# Fitting a nanobody to an acidic helix and a phenylalanine strand

The target is a ribbon-helix-helix protein of the CopG family from Desulfolutivibrio, and the sequence shown may be only one domain of it. The binder is a nanobody, a single antibody domain that reaches its target mainly through three loops, CDR1, CDR2 and CDR3.

The site poses a mixed chemical problem. One part is a helix carrying two acids, Asp42 and Asp45, beside the small residues Ala43 and Gly46 and the larger Tyr47. Next to it runs a strand with Val17, Phe27 and Glu29 within reach, and a loop through Pro24, Gly25 and Cys26 whose exposed backbone offers hydrogen-bonding groups. A binder therefore has to answer negative charge, cover an aromatic residue and satisfy bare backbone, all within one small footprint.

What follows rests on computation: each structure and each verdict is a prediction model's reading of the interface, and nothing here was measured at the bench. Residue numbers simply count along each chain as shown.

Target sequence: MNAYPALFERNEKGGFVVSFPDLPGCFTEGDTEVEAMTMAVDAMDGYLGLLRSNGEDVPVPSPLSGVAVPPGGFLALVPVPGNDPEPIPVRISVSINQKLLTDIDRRAKREGMTRSGFLAAGARQLLRQLQE

Starting nanobody: QVQLVETGGGLVQAGGSLRLSCAASGNTFGINSMGWYRQAPGKQRELVAAIARRGYTNYADSVQGRFTISRDNAKNAVYLQMNSLTPEDTAVYFCNALRMDRSSGRFYEAYWGQGTQVTVSS

Computed backbone of the complex, before any changes:
Amino acid sequence: MNAYPALFERNEKGGFVVSFPDLPGCFTEGDTEVEAMTMAVDAMDGYLGLLRSNGEDVPVPSPLSGVAVPPGGFLALVPVPGNDPEPIPVRISVSINQKLLTDIDRRAKREGMTRSGFLAAGARQLLRQLQE
Amino acid sequence: QVQLVETGGGLVQAGGSLRLSCAASGNTFGINSMGWYRQAPGKQRELVAAIARRGYTNYADSVQGRFTISRDNAKNAVYLQMNSLTPEDTAVYFCNALRMDRSSGRFYEAYWGQGTQVTVSS
Repeated sequence: MNAYPALFERNEKGGFVVSFPDLPGCFTEGDTEVEAMTMAVDAMDGYLGLLRSNGEDVPVPSPLSGVAVPPGGFLALVPVPGNDPEPIPVRISVSINQKLLTDIDRRAKREGMTRSGFLAAGARQLLRQLQE
Repeated sequence: QVQLVETGGGLVQAGGSLRLSCAASGNTFGINSMGWYRQAPGKQRELVAAIARRGYTNYADSVQGRFTISRDNAKNAVYLQMNSLTPEDTAVYFCNALRMDRSSGRFYEAYWGQGTQVTVSS
């Protein structure tokens, strides 16, 4: 999952202004840290969508250690919602009904797939069907 | 639909100054971020400076302290004062504007000007 560093700074009314060192012109605000993060996710996601629709490469996220922080500000990583899976798989733990899992494994074997490959393929299909 | 018109480019000697202007017209409701990008021959377009509707700014490191961005919200205009110019500042400068959905803060439309040439001679 990709994430971009964002700089959170207090504004004059006690809330936060958010900016992205890697995404010039992507600004937003929130009255609380939680609201500012929520707004930052939406602003960033829209901004990245605009870059892609214009045929531009999205910037590579900077590491947090490489970003200067003005006094009174702080950095946080803002995750990219719905980002396509990285080539590096993530291990997770899930609970699945035993009968369903048996059916999954049987069909995956028939199709020449691993359990994780089958689950990922199913999730991709469902996401396409639920297009937002 | 938004149209962006840049003015103020030209030829200038190293160490000199120029002031770029860009005015937005048309349906400007929701325009939030405005700014300037530049593209030198053979290079990717890069940020020079951006400014939010409420005046927050960011600048490329290469122009920090030399360039100042400002805006006039009533006119939907953005300005770039460029001081201490060097030949490395030679590029086509593009005005940019981003439209934001006020309820979510999501940017969903981007507009670009035609560009104005800035040439800095040695």

In the starting model, CDR3 faces the helix, where the binder's Arg106 forms a salt bridge with the target's Asp45. CDR2 lies over the strand, with Ala50, Ala52, Tyr56 and Asn58 all against the target's Phe27, and Arg54 paired with Glu29. Ser33 in CDR1 hydrogen-bonds to the backbone of Gly25. Framework residues Tyr37 and Leu47 meet Pro24, and Arg45 pairs with Glu56.

## F107Y

The first step changes Phe107, in CDR3. Its ring rests on the target's Cys26, Phe27 and Ala43, where strand, loop and helix come together. The substitution keeps an aromatic ring and adds a hydroxyl.

F107Y likely makes the binder, relative to the starting design, a much tighter binder. It becomes the incumbent.

Tyr107 keeps all three contacts and adds a side-chain hydrogen bond to the backbone of Phe27. Elsewhere, the backbone of the binder's Gly105 now bonds with that of Ala43, while the salt bridge from Arg45 to Glu56 drops out. The new hydroxyl may account for part of the gain, but the Gly105 bond arrives with it, so the shares can't be separated.

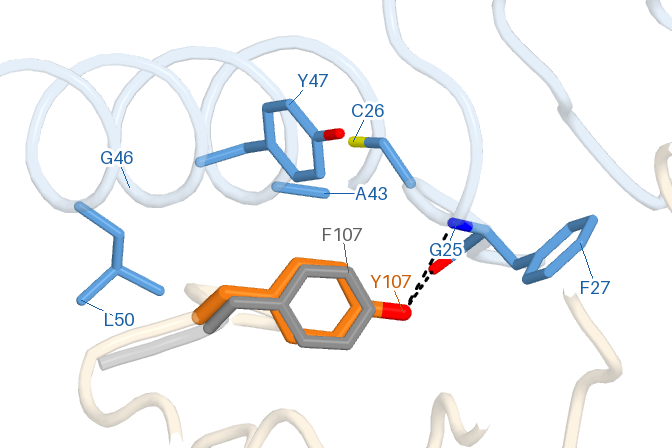
Close-up of F107Y with the target's Gly25, Cys26, Phe27, Ala43, Gly46, Tyr47 and Leu50, the old side chain in gray, the new one in orange and the target's residues in blue. Only one of the repeated predictions is pictured each time, with dashes for its possible hydrogen bonds; the text counts only contacts that most of the models share.

## N58Q

Asn58 sits in CDR2, where its side chain hydrogen-bonds to the backbone of the target's Gly25 and lies against Phe27. Glutamine carries the same amide on a chain one carbon longer.

The thing to know about N58Q is that it is predicted to strengthen the interaction with the target, by a plain margin. Gln58 is carried forward.

The new side chain keeps the bond to Gly25 and the contact with Phe27, and also hydrogen-bonds to the backbone of Phe20. The likely reason is reach: the same polar group on a longer arm can serve a second stretch of exposed backbone.

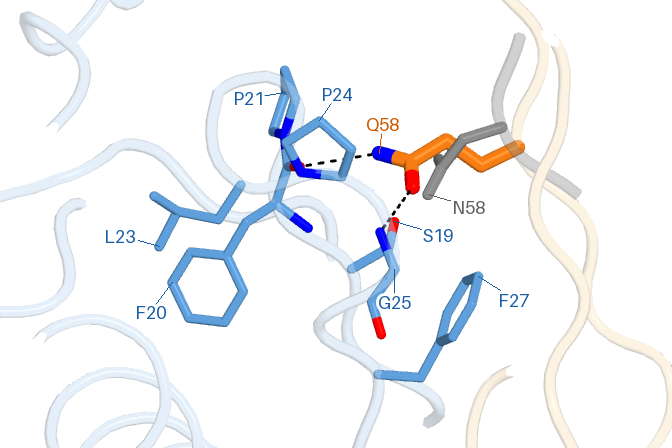
Close-up of N58Q with the target's Ser19, Phe20, Pro21, Leu23, Pro24, Gly25 and Phe27.

## Y107L

This step returns to position 107, where Tyr107 now covers the target's Cys26, Phe27 and Ala43 and bonds to the backbone of Phe27. Leucine is still hydrophobic, but has neither ring nor hydroxyl.

Per the run, Y107L appears to compromise predicted binding severely. The incumbent keeps Tyr107.

Leu107 touches Cys26, Ala43 and Tyr47 but loses Phe27 altogether. Two contacts appear elsewhere, a side-chain bond from the binder's Asn32 to the backbone of Phe27 and packing of Leu98 on Gly25, yet they don't make up the difference. Greasiness alone seems a poor substitute for a flat aromatic ring here.

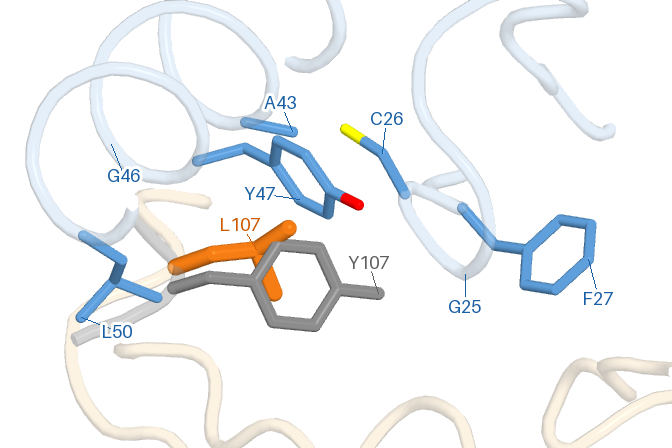
Close-up of Y107L with the target's Gly25, Cys26, Phe27, Ala43, Gly46, Tyr47 and Leu50.

## S33K

Ser33, in CDR1, is a small residue with a precise role: its side chain hydrogen-bonds to the backbone of the target's Gly25 and sits against that glycine. Lysine brings a long, positively charged chain.

S33K likely makes the binder, relative to the incumbent, a far looser binder. Ser33 stays.

Lys33 touches Gly25 and Phe27 but no longer makes the hydrogen bond, and the binder's Gln58 loses its bond to the backbone of Phe20. The probable trouble is a long charged chain in a place that held a small polar one, though size and charge change together here.

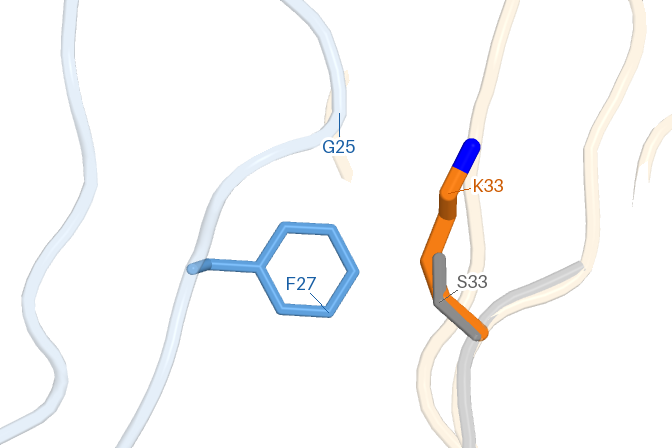
Close-up of S33K with the target's Gly25 and Phe27, the old binder laid onto the new pose.

## S33T

The same serine, with the same bond to Gly25, is now replaced by threonine, which keeps the hydroxyl and adds one methyl group.

The thing to know about S33T is that it is predicted to leave the interaction with the target about as it was. The incumbent is unchanged.

Thr33 holds the hydrogen bond to the backbone of Gly25 and the contact with that residue, and its side chain also reaches Phe27. A small hydroxyl-bearing residue appears to be what the position tolerates, and the additional contact brings no visible benefit.

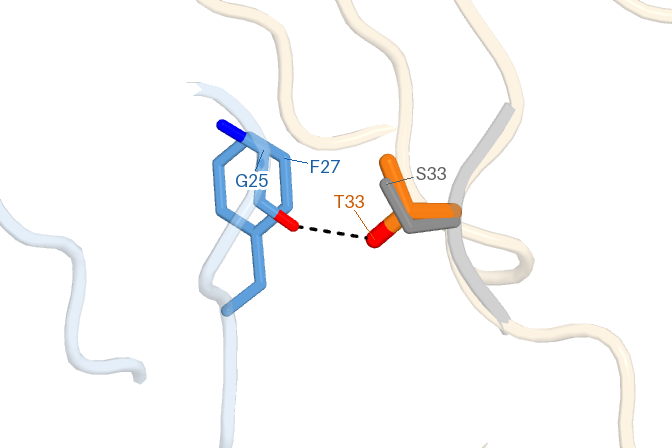
Close-up of S33T with the target's Gly25 and Phe27, the old binder laid onto the new pose.

## Y107K

Back in CDR3, Tyr107 still spans the target's Cys26, Phe27 and Ala43 and bonds to the backbone of Phe27. Lysine trades the ring for a flexible chain ending in a positive charge.

Per the run, Y107K appears to compromise predicted binding badly. Tyr107 remains.

Lys107 finds no lasting contact, and the whole binder settles differently. Asn32 bonds to the backbone of Phe27, Met100 reaches Asp42 and Arg102 reaches Met39. In exchange, Gln58 loses its bond to Phe20, Leu98 leaves Tyr47, and Arg106 no longer packs against Asp45. A charged, flexible chain is likely a poor match for a spot lined by Cys26, Phe27 and Ala43, even with acids nearby.

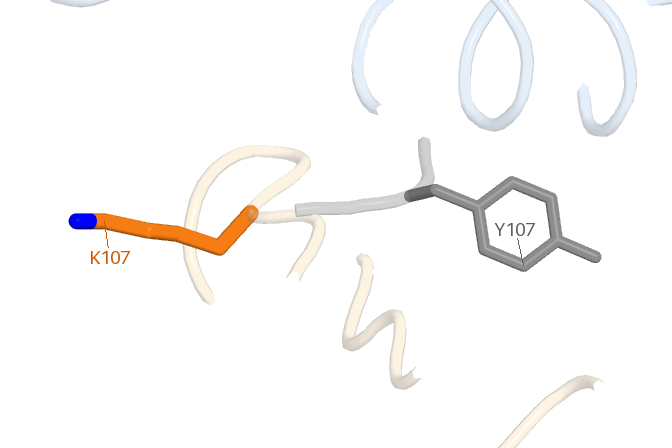
Close-up of Y107K, the old binder laid onto the new pose, with no target residue close enough to be drawn.

## S103E

Ser103 lies further along CDR3, at the margin of the interface, where it only grazes Gln131 near the end of the target chain. Glutamate is larger and negatively charged.

S103E likely makes the binder, relative to the incumbent, neither tighter nor looser. The incumbent stands.

Glu103 makes no lasting contact with the target. With so little resting on this position, there is probably little for a substitution to disturb.

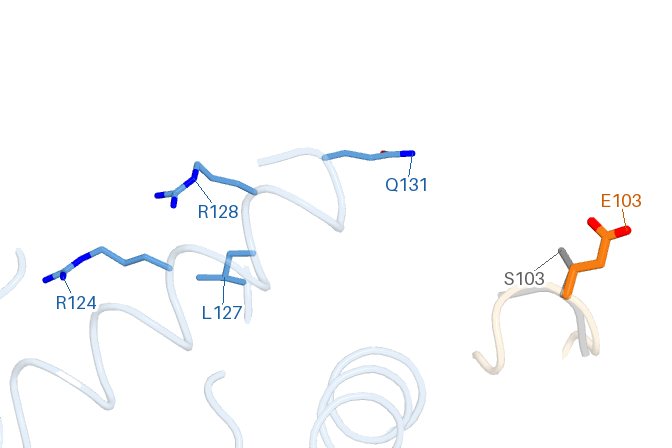
Close-up of S103E with the target's Arg124, Leu127, Arg128 and Gln131.

## S104Y

The neighboring Ser104 has a similarly slight role, brushing the target's Asp42. Tyrosine offers far more surface and an aromatic ring.

The thing to know about S104Y is that it is predicted to leave the interaction with the target alone. Ser104 is retained.

Tyr104 does no more than its predecessor, just skimming Asp42. A big side chain helps only if it has something to lie against, and this one apparently doesn't.

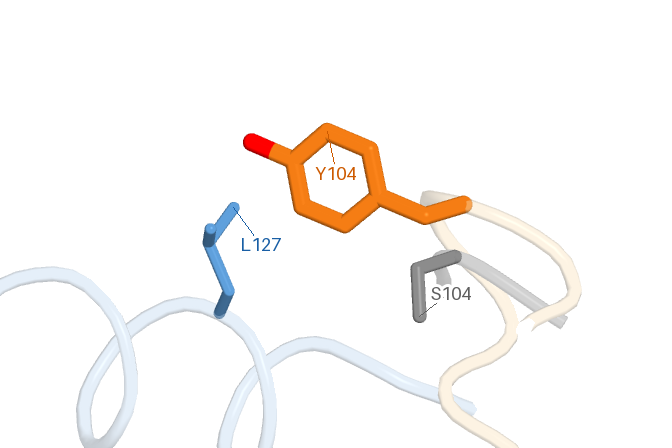
Close-up of S104Y with the target's Leu127.

## Y107F

This substitution takes the hydroxyl off Tyr107 and leaves the ring, with Gln58 in place. At stake are the contacts with the target's Cys26, Phe27 and Ala43, and the side-chain bond to the backbone of Phe27.

Per the run, Y107F appears to be neutral for predicted binding. Tyrosine stays in the incumbent.

Phe107 touches Cys26, Ala43 and Tyr47, while both the packing on Phe27 and the hydrogen bond are gone. Those losses would suggest a penalty, so the contacts don't explain the result. Keeping the ring may be what spares the design, and the hydroxyl looks less decisive than the first step suggested.

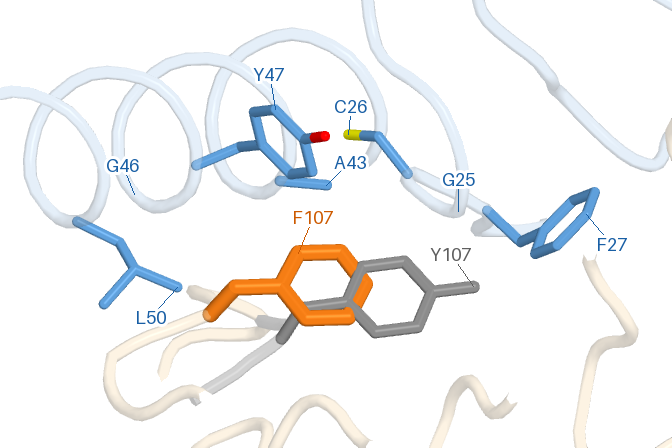
Close-up of Y107F with the target's Gly25, Cys26, Phe27, Ala43, Gly46, Tyr47 and Leu50.

## R106S

Arg106 is CDR3's answer to the acidic helix. It packs against the target's Asp42, Asp45 and Gly46 and forms a salt bridge with Asp45. Serine is short and uncharged.

R106S likely makes the binder, relative to the incumbent, a far looser binder. Arg106 is kept.

Ser106 manages a hydrogen bond to Asp42, but the binder takes up a different position. Tyr108 moves onto Ala43 and Leu50, while Tyr107 loses Cys26, Phe27 and its hydrogen bond. The simplest inference is that two neighboring acids want a positive charge, which a small polar group can't replace.

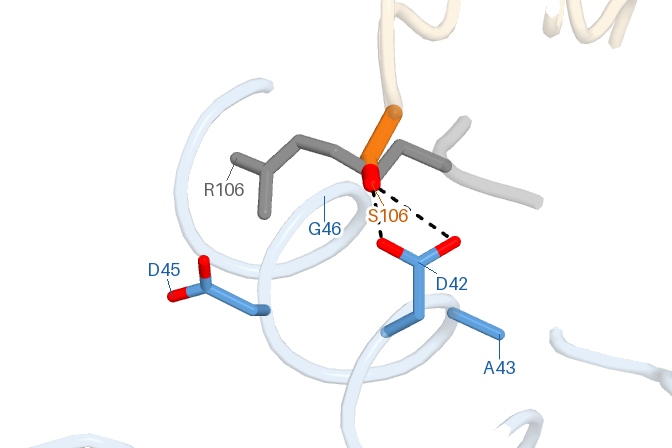
Close-up of R106S with the target's Asp42, Ala43, Asp45 and Gly46.

## S103R

Ser103, still only grazing the target's Gln131, is exchanged for arginine, which is long and positively charged.

The thing to know about S103R is that it is predicted to leave the interaction with the target as it was. Ser103 stays.

Arg103 forms no lasting contact, just as glutamate failed to. Neither sign of charge matters noticeably here, which fits a side chain that stays clear of the target.

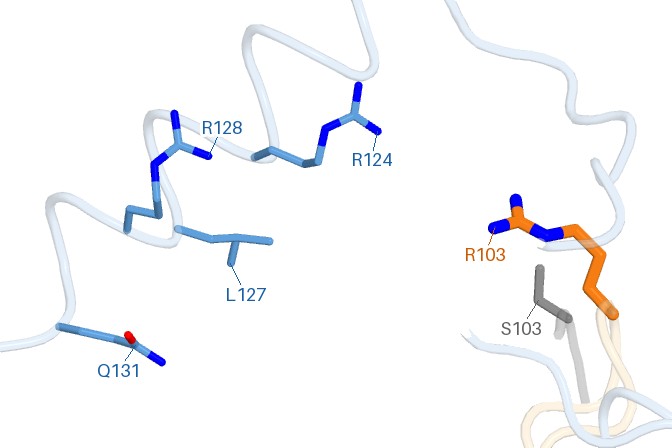
Close-up of S103R with the target's Arg124, Leu127, Arg128 and Gln131.

## A50E

Ala50 is a small CDR2 residue resting on the target's Phe27. Glutamate replaces its methyl group with a longer, negatively charged side chain.

Per the run, A50E appears to compromise predicted binding severely. Ala50 remains.

The model no longer settles on a trustworthy arrangement, so there are no new contacts to interpret. A plausible reason is that both the added size and the charge are unwelcome against an aromatic residue, but this single substitution can't tell them apart.

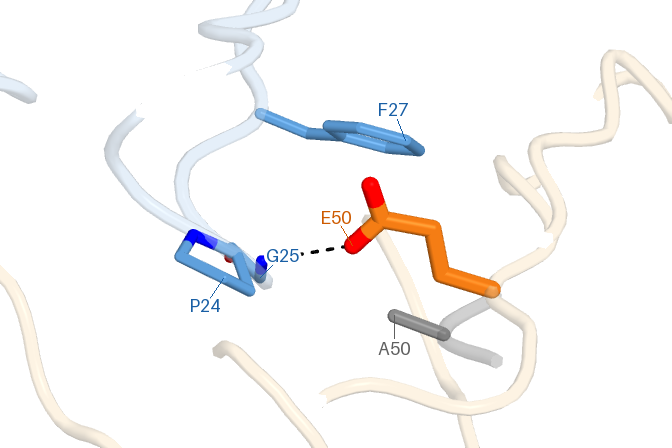
Close-up of A50E with the target's Pro24, Gly25 and Phe27.

## G105L

Gly105 has no side chain to offer. Its contribution is a hydrogen bond between its own backbone and that of the target's Ala43. Leucine adds a bulky hydrophobic group.

G105L likely makes the binder, relative to the incumbent, a much looser binder. The glycine stays.

The binder shifts, and Leu105 ends up against the target's Phe118. Tyr108 gains Gly46, but Arg106 loses its packing on Asp42 and Asp45 along with the salt bridge. The added bulk probably prevents the close approach that glycine allows, and the charge pairing next door goes with it.

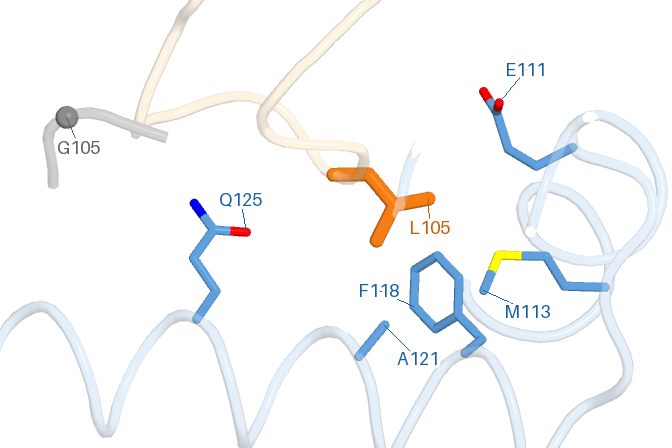
Close-up of G105L with the target's Glu111, Met113, Phe118, Ala121 and Gln125, the old binder laid onto the new pose.

## R54Y

Arg54, in CDR2, packs on the target's Glu29 and forms a salt bridge with it, but its positive charge also lies close to the target's Lys13. Tyrosine gives up the charge for a neutral aromatic ring.

The thing to know about R54Y is that it is predicted to strengthen the interaction with the target, by a plain margin. Tyr54 joins Tyr107 and Gln58 in the incumbent.

Tyr54 still packs on Glu29, without the salt bridge. Relief from the like charge of Lys13 may outweigh the lost pairing, though the contacts alone don't prove it.

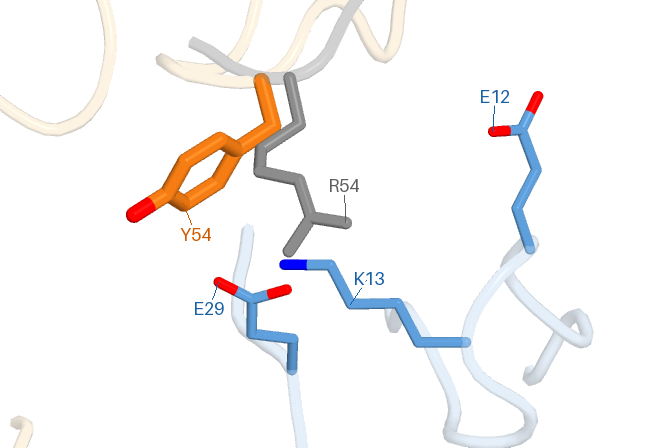
Close-up of R54Y with the target's Glu12, Lys13 and Glu29.

## S33L

Ser33 again bonds through its side chain to the backbone of Gly25, and it now leans on the target's Phe27. Leucine is larger and has no hydrogen-bonding group.

Per the run, S33L appears to compromise predicted binding severely. Serine is retained.

No dependable arrangement emerges, so the new contacts can't be read. Losing the hydroxyl while gaining bulk is the likely problem. Threonine, which keeps the hydroxyl and is only slightly larger than serine, was tolerated.

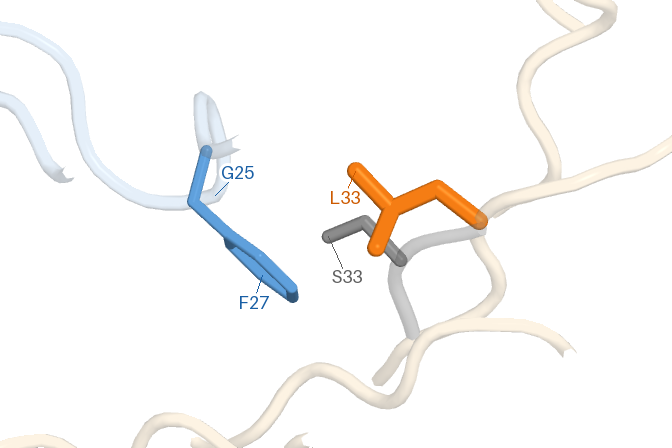
Close-up of S33L with the target's Gly25 and Phe27.

## S103N

In the current incumbent Ser103 grazes the target's Arg128 rather than Gln131. Asparagine is modestly larger, polar and uncharged.

S103N likely makes the binder, relative to the incumbent, neither tighter nor looser. Ser103 stays.

Asn103 makes no lasting contact. Negative, positive and neutral polar side chains have now all given the same answer, as expected of a position that contributes little.

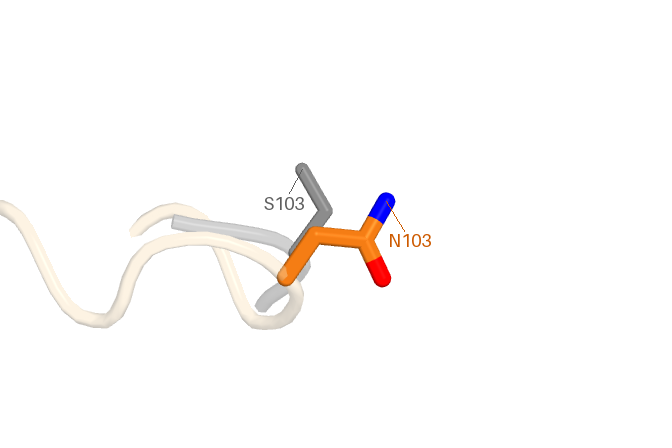
Close-up of S103N, the old binder laid onto the new pose, with no target residue close enough to be drawn.

## Y107M

Tyr107 continues to cover the target's Cys26, Phe27 and Ala43 and to bond to the backbone of Phe27. Methionine is long, flexible and hydrophobic, with no ring.

The thing to know about Y107M is that it is predicted to weaken the interaction with the target greatly. Tyr107 remains.

Met107 touches the same three residues, and Ser33 gains packing on Gly25, but the hydrogen bond to Phe27 is lost. The contact pattern alone would not predict so large a drop. Since phenylalanine did without that bond at no clear cost, the missing ring is the likelier reason.

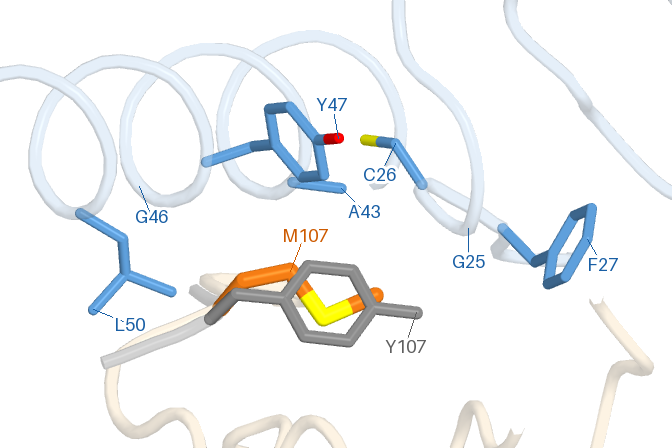
Close-up of Y107M with the target's Gly25, Cys26, Phe27, Ala43, Gly46, Tyr47 and Leu50.

## Y107F, now alongside Tyr54

The hydroxyl of Tyr107 is removed once more, this time in an incumbent that carries Tyr54 instead of Arg54. The contacts with Cys26, Phe27 and Ala43 and the bond to the backbone of Phe27 are again in question.

Per the run, Y107F appears to compromise predicted binding in this setting, plainly but less severely than leucine, lysine or methionine. Tyrosine holds its place.

Phe107 keeps all three packing contacts but loses the hydrogen bond, and the backbone bond between Gly105 and the target's Ala43 disappears too. Those two losses may explain the decline. Why the same substitution was neutral beside Arg54 remains unclear.

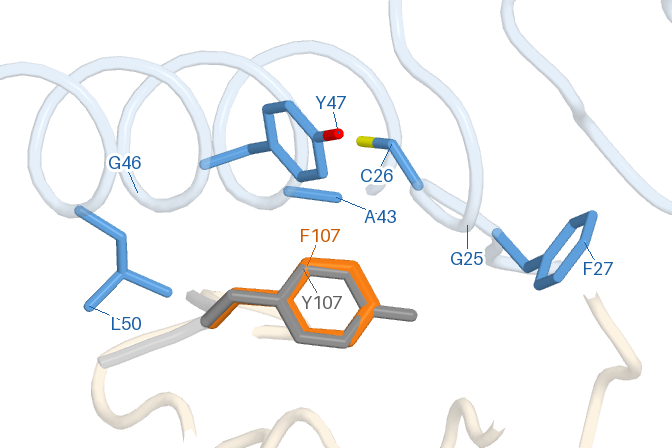
Close-up of Y107F in the Tyr54 design with the target's Gly25, Cys26, Phe27, Ala43, Gly46, Tyr47 and Leu50.

## The design that remains

The best design is the starting nanobody with three substitutions, F107Y, N58Q and R54Y. It is predicted to bind far better than the start, and its modelled interface is a confident one. The salt bridge from Arg45 to the target's Glu56 is present again, and Asn32 bonds through its side chain to the backbone of Phe27.

Final nanobody: QVQLVETGGGLVQAGGSLRLSCAASGNTFGINSMGWYRQAPGKQRELVAAIARYGYTQYADSVQGRFTISRDNAKNAVYLQMNSLTPEDTAVYFCNALRMDRSSGRYYEAYWGQGTQVTVSS

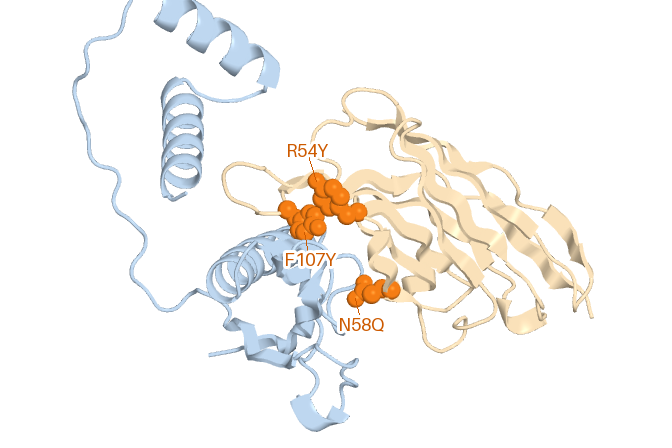
The whole final complex, with the target in pale blue, the binder in pale orange and the side chains that differ from the start as orange spheres.

## What this target wants from a binder

At position 107, against Cys26, Phe27 and Ala43, the predictions favor an aromatic side chain. Leucine, methionine and lysine all fare far worse. Tyrosine is the safer choice over phenylalanine, which was well behind it in the starting design, level with it once and plainly behind it later, so the value of the hydroxyl seems to depend on its surroundings.

Facing Asp42 and Asp45, they favor keeping the positive charge of Arg106, with Gly105 beside it left bare so that the backbone can approach Ala43. Serine at 106 and leucine at 105 are both costly.

Over the loop and strand, they favor small residues and well-placed polar groups. Position 33 suits serine or threonine, which can bond to the backbone of Gly25, and does badly with lysine or leucine. Position 50 is best left as alanine, since glutamate there is predicted to be very damaging. At 58, glutamine's longer reach to backbone is preferred to asparagine. At 54, near both Glu29 and Lys13, a neutral aromatic is preferred to arginine, a reminder that a salt bridge isn't always worth its charge.

Positions 103 and 104 look indifferent to the changes tried, so they offer little to gain but some freedom. Tyr37, Arg45, Leu47, Ala52, Tyr56 and Leu98 also touch the target in the final model, but none was varied, so their importance is presumed rather than tested.